Q: What is the target, and where is its site?

A: It is a DUF3253 domain-containing protein from a Planctomycetota bacterium, possibly just one domain of it. The binder, a nanobody, is modelled against a patch of helix, loop and a little strand. All structures and outcomes here are computed predictions, and none is measured.

Q: The target sequence is: MEHESASNNDIRDEIFRLLMGMKPGESICPSDVARGFGSKWRQLMTHVREVVTDMARDGAIEVTLRGELIDVEEVDLESIRGPLRIRLAQKPSDSH

The starting nanobody is: EVQLVESGGGLVQAGGSLRLSCVASGIDLSTRIMAWYRQPPGNERDWVATIYKENTGYADSVKGRFTVSRDNAKNTLYLQMNSLEPEDTATYYCWDNWNGIWGQGTLVTVSS

The two are predicted to dock like this:
């Protein structure tokens, strides 16, 4: 679809489509998500990061920078310089 | 305590079908990221399929042949395997991504 705008649900669906097509623990970058919506994908980057933040708050995904987990409650993803990564969330094996 | 119990494995001829089941206790599958993995004899575990709510995903080697699903009323995860090939021979495990928990496995043998 070459549509320049996308709903929160459209972006959430694309994030899951990409992540579900790989094994748990593998990651994508936010631009991979935006590129699913056409050639003007850079215009969507802020919206993608907002949806990523919401999904991380819900516990569905995790965000990392250079391998280190980002706490989206303490860090604004728009303020980060560097290659963010997104993956399906994983809890430690000894959790209740 | 969380437990996952796989069943439905067996011997099947190439081209055949099997349906695997994974019955869960101690968790609600409807809210979990769940996966199927398989371990061919003498090899590492390989990812097969993942399900989370209405979303599903598959390894390239099984895409179009395998279908993951769940029955929330029975708290049971399924793997429908069609057009089986000898390369699908493995012990199949269900996996709870959130807790990092495996079942005991169910052996599938596909004969040529």
């Amino acid at each position: 679809m070459e549509h320049e705008s996308a709903s929160n649900n459209d972006i959430r669906d694309e994030i899951f489509r990409l992540l579900m097509g790989m094994k748990p623990g593998e990651s994508i970058c936010p631009s991979d998500v935006a590129r699913g919506f056409g050639s003007k994908w850079r215009q969507l980057m802020t919206h993608v990061r907002e949806v990523v933040t919401d999904m991380a708050r819900d516990g569905a995904i995790e965000v990392t920078l250079r391998g280190e987990l980002i706490d989206v409650e303490e860090v604004d993803l728009e303020s980060i310089r560097g290659p963010l990564r997104i993956r399906l969330a994983q809890k430690p094996s000894d959790s209740h | 305590e969380v437990q996952l119990v796989e069943s439905g494995g067996g011997l099947v001829q190439a081209g055949g079908s099997l349906r695997l089941s994974c019955v869960a206790s101690g968790i609600d599958l409807s809210t979990r990221i769940m996966a199927w993995y398989r371990q061919p004899p003498g090899n590492e575990r390989d990812w097969v399929a993942t399900i989370y709510k209405e979303n599903t995903g598959y390894a390239d080697s099984v895409k179009g042949r395998f279908t993951v699903s769940r029955d929330n009323a029975k708290n049971t995860l399924y793997l429908q395997m069609n057009s089986l090939e000898p390369e699908d021979t493995a012990t199949y495990y269900c996996w709870d991504n959130w807790n990092g928990i495996w079942g005991q496995g169910t052996l599938v043998t596909v004969s040529s």

How are they numbered, and what meets what?

A: Numbering runs sequentially along each chain, without an antibody scheme. The binder's CDR2 covers target F16, M20 and A60, its framework W47 lies along the target loop from G21 to P24, and CDR1 and CDR3 reach target L88 to K91. Each step makes swaps in the template, the best design so far, and is compared with it.

Q: The first step is T50S/N55D, in CDR2. T50 touches target M20, and N55 touches target F16 and M20. What happens?

A: The pair is predicted to be tolerated, with no gain, so the template stays. S50 still meets M20, while D55 trades its contacts for a salt bridge to target R12. The binder shifts, and its W47 leaves target M22 to P24 for M20. Gains and losses may cancel.

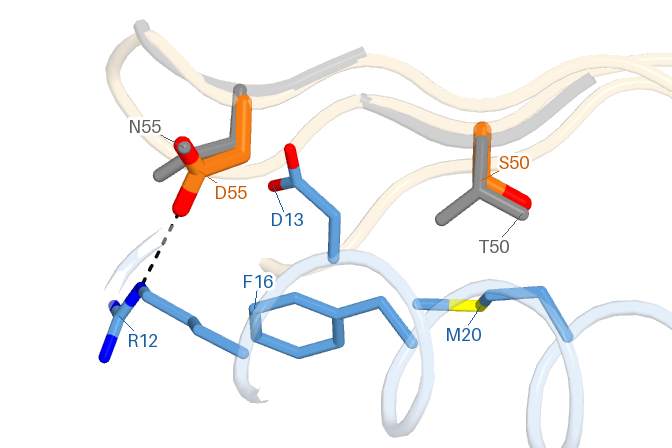
T50S/N55D near target R12, F16 and M20, with old side chains gray, new ones orange and target residues blue. Throughout, dashed lines are the polar contacts of just the one model drawn; some don't hold up in repeat predictions, and the text doesn't count them.

Q: What about N97S/N99A, in CDR3? N97 hydrogen-bonds to the backbone of target A89, and N99 grazes target P92 and S95.

A: This is predicted to be neutral, and is not kept. S97 only brushes target A89 to K91, A99 skims K91, and binder N55 loses target F16. The hydrogen bond from N97 appears dispensable.

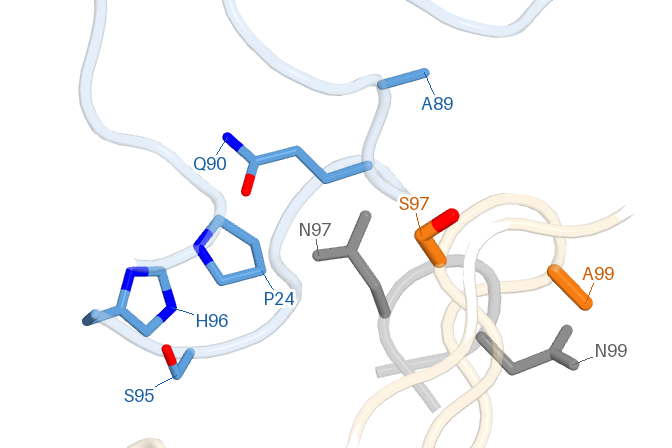
N97S/N99A near target P24, A89, Q90 and S95.

Q: In CDR1, I33 rests against target L88. How does I33V fare?

A: It comes out behind in the prediction and is dropped. The variant has no reliable placement on the target, so its contacts are unknown. Valine is one carbon smaller and may leave a gap beside the leucine.

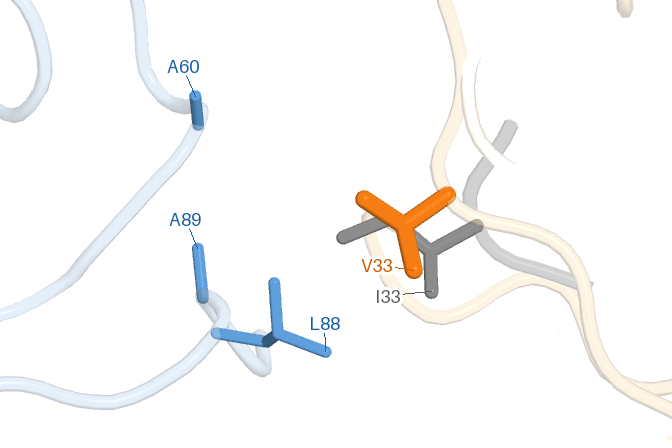
I33V near target A60, L88 and A89.

Q: And I33V/Y52N? Besides I33 on target L88, this changes a tyrosine that spans target F16, M20 and A60.

A: That is predicted to be severely damaging, more so than I33V alone, and the template stands. Again the binder's position is uncertain. The extra loss suggests that a small polar amide cannot replace an aromatic ring over this nonpolar patch.

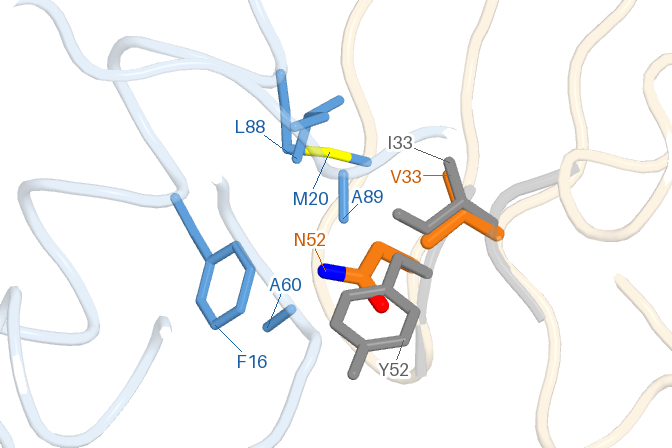
I33V/Y52N near target F16, M20, A60 and L88.

Q: What does N97Q do, lengthening the side chain that bonds to the backbone of target A89?

A: It comes out level in the prediction, leaving the template unchanged. Q97 hydrogen-bonds to the backbone of target L88 and A89, lies against A89 and Q90, and pairs its own backbone with that of target K91. The added bonds may merely replace bonds to water.

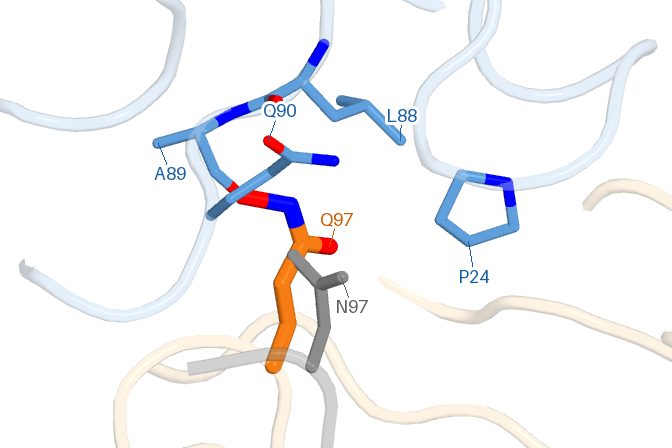
N97Q near target L88, A89 and Q90.

Q: Next is N55H/N97D. N55 sits on target F16 and M20, and N97 has its bond to target A89. What is the result?

A: The pair is predicted to be advantageous and becomes the template. H55 keeps F16 and M20, and D97 now lies against target P24. The binder repositions, bringing its I33 to target P24 and its W98 to target Q90. A flat imidazole ring may suit phenylalanine and methionine better than an amide does, but this step cannot divide the credit.

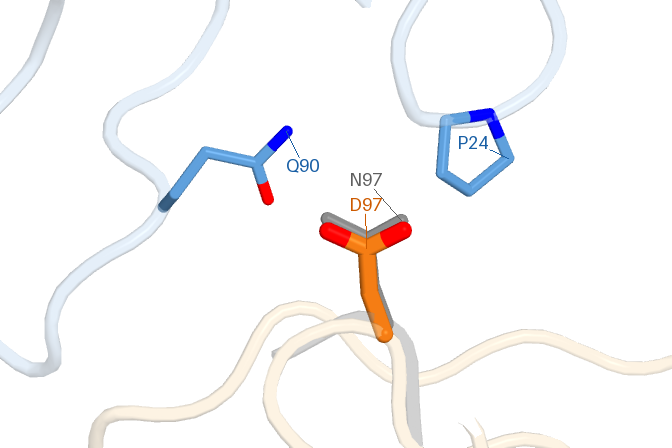
The N97D swap of this pair, near target P24 and Q90.

Q: How about H55N/T56N? H55 covers target F16 and M20, while T56 is at the fringe of M20.

A: It falls far behind in the prediction and is set aside. Both asparagines touch the same target residues as their predecessors, so the contacts do not explain the drop, and either swap could be responsible.

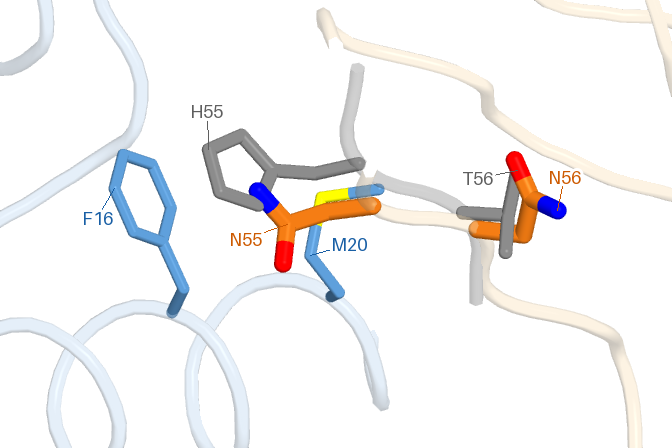
H55N/T56N near target F16 and M20.

Q: H55L/T56W puts nonpolar side chains at the same positions, over target F16 and M20. What does that give?

A: It is predicted to be strongly deleterious, and the template is retained. No dependable bound arrangement emerges. Leucine may lack the shape or polarity of histidine, or tryptophan may crowd the edge of the site.

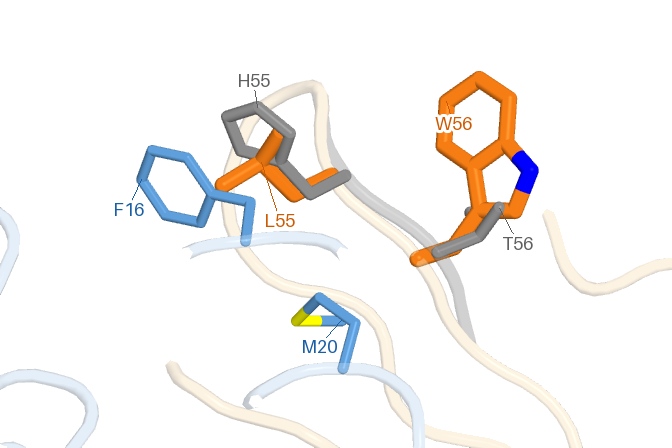
H55L/T56W near target F16 and M20.

Q: I33 now touches both target P24 and L88. What about I33F?

A: This swap is predicted to be highly damaging and is discarded. The binder cannot be placed with confidence. Since smaller valine also lost ground on the earlier template, the space probably fits isoleucine closely, leaving no room for a rigid ring.

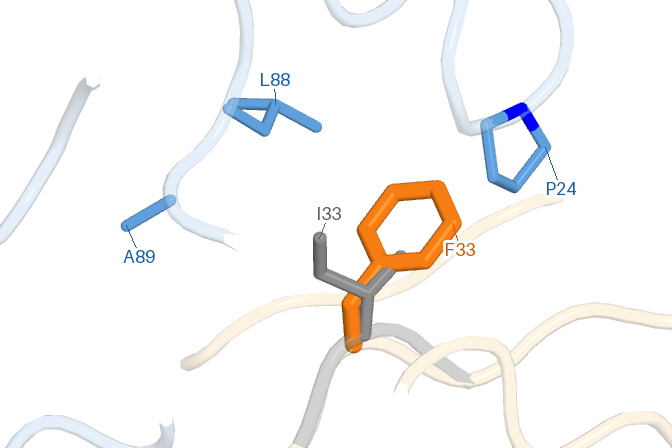
I33F near target P24, L88 and A89.

Q: And T50A, where the threonine meets target M20?

A: It comes out far behind in the prediction, so T50 stays. There is no trustworthy model of its contacts. Serine was tolerated here, though alongside N55D and on the earlier template. That hints that the hydroxyl matters, perhaps in shaping the binder itself, since no hydrogen bond from it to the target is seen.

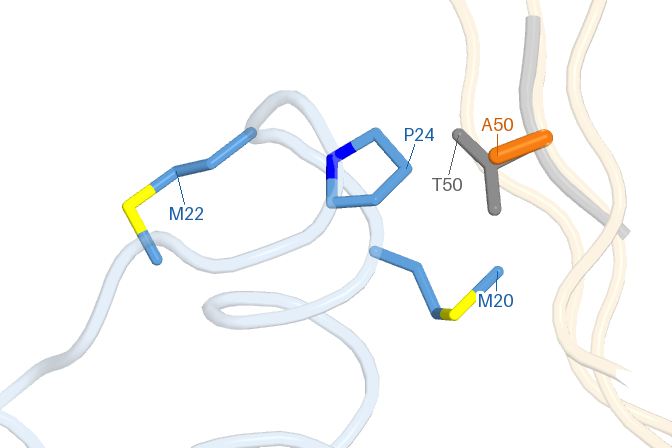
T50A near target M20, M22 and P24.

Q: What happens with H55N alone, at the position facing target F16 and M20?

A: It is predicted to be strongly deleterious, and histidine is kept. N55 reaches the same two residues, so the difference presumably lies in how well the ring fits them. This isolates H55 as important in this template: D97 does not sustain the gain without it. It could also account for the H55N/T56N result without any harm from N56.

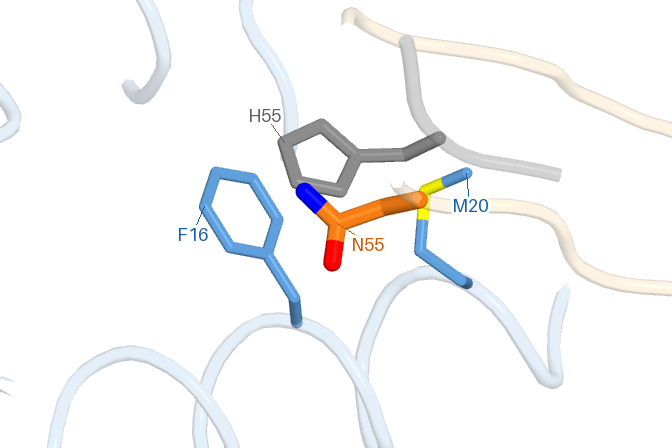
H55N near target F16 and M20.

Q: Now R32E/W98N. R32, in CDR1, has no consistent contact with the target, and W98, in CDR3, leans on target Q90, K91 and P92. How does it go?

A: It comes out ahead in the prediction, and both swaps enter the template. E32 also stays clear of the target, and N98 only grazes target A89, Q90, K91 and S93. The contacts offer little explanation. A small polar residue may suit this largely polar loop, or a more negative binder may suit the basic residues around the site. Neither swap is tested alone.

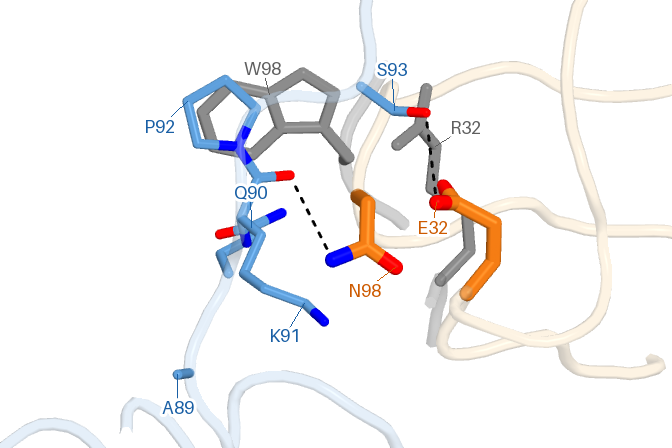
R32E/W98N near target A89 to S93.

Q: K53, in CDR2, has no lasting contact with the target either. What does K53R do?

A: It is predicted to be beneficial and is carried forward. R53 settles against target A60, and neighbouring binder Y52 gains a hydrogen bond to the backbone of A60. The charge is unchanged, so arginine's longer reach and flat tip probably help seat CDR2.

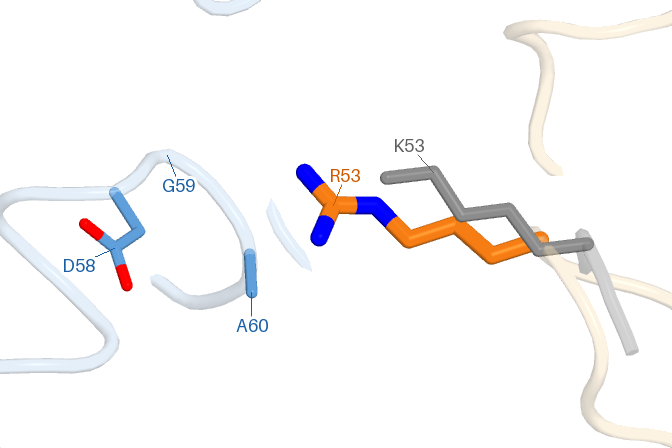
K53R near target D58, G59 and A60.

Q: What of R53V/H55W, with R53 on target A60 and H55 on target F16 and M20?

A: The pair is predicted to be very damaging and is not adopted. V53 has no stable target contact, while W55 touches target D13 as well as F16 and M20. Binder Y52 loses both its bond to A60 and its contact with target L88. Losing arginine may loosen the tyrosine, and the larger ring may displace it.

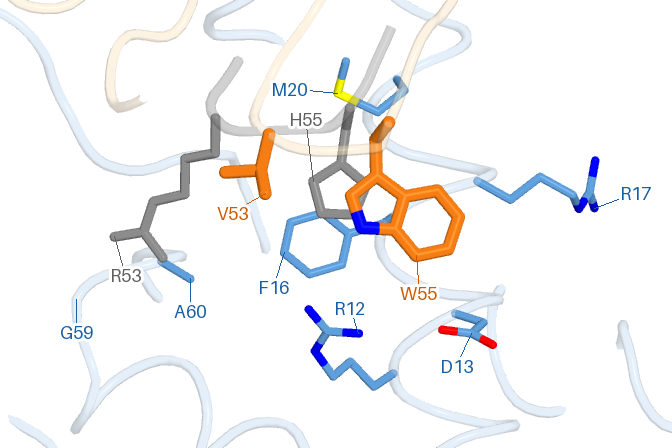
R53V/H55W near target D13, F16, M20 and A60.

Q: Binder A35 sits against target P24. How does A35M turn out?

A: It lands far behind in the prediction, so alanine remains. The binder finds no convincing position. Most likely the proline comes so close that a long side chain pushes it away.

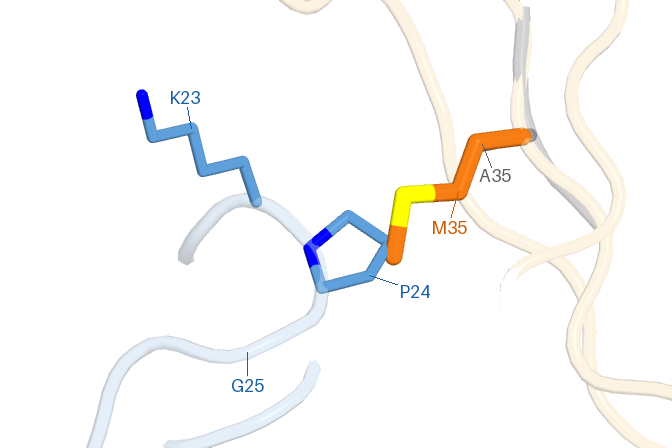
A35M near target K23, P24 and G25.

Q: And R53G/Y58I? R53 contacts target A60, and binder Y58 lightly touches target M20.

A: This is predicted to be deleterious, and the template holds. I58 still skims M20, but G53 loses the target, and binder Y52 again loses its bond to A60. That bond appears with arginine and is absent with lysine, valine or glycine, suggesting that R53 supports it. Y58I may share the blame.

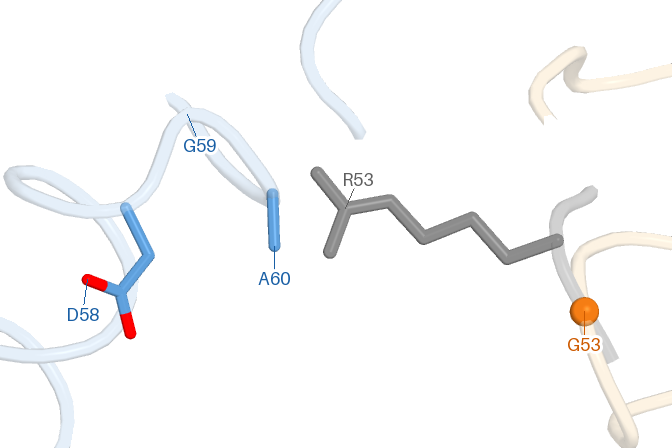
The R53G swap of this pair, near target D58, G59 and A60.

Q: Which design is best overall?

A: The one carrying R32E/K53R/N55H/N97D/W98N. It comes out far ahead of the start in the prediction, with a confidently modelled interface. Its sequence is: EVQLVESGGGLVQAGGSLRLSCVASGIDLSTEIMAWYRQPPGNERDWVATIYREHTGYADSVKGRFTVSRDNAKNTLYLQMNSLEPEDTATYYCWDDNNGIWGQGTLVTVSS

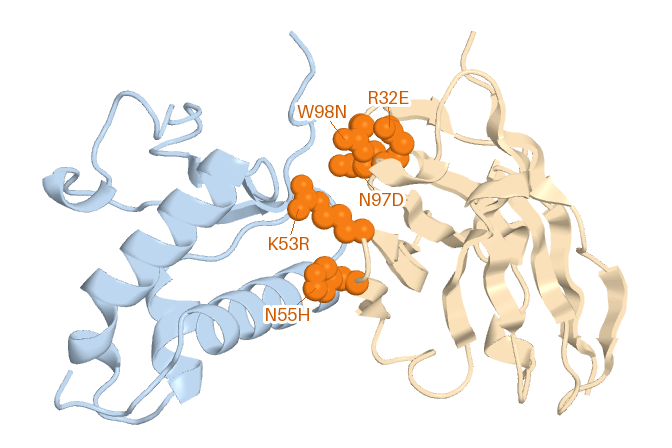
The final complex, with the target pale blue, the binder pale orange and the side chains that differ from the start as orange spheres.

Q: What does this target want from a binder?

A: The predictions favor close cover of two largely nonpolar patches. Over target F16, M20 and A60, they favor rings at binder Y52 and H55, a small hydroxyl-bearing residue at 50, and arginine at 53, which seems to help Y52 bond to the target backbone. At target P24 and L88, they favor isoleucine at binder 33 and a small residue at 35. Binder W47, never varied, lines target G21 to K23.

CDR3 appears more forgiving. The best design has polar residues at binder 97 and 98, with D97 touching target P24 and hydrogen-bonding to target Q90, but extra hydrogen bonds from Q97 bring no predicted gain.

The predictions argue against resizing binder I33, enlarging A35, trimming T50 to alanine, putting asparagine at 52 or returning it to 55. Paired swaps that remove R53 or put leucine or tryptophan at 55 also fare poorly. Exact fit seems to count for more here than added bulk or added contacts.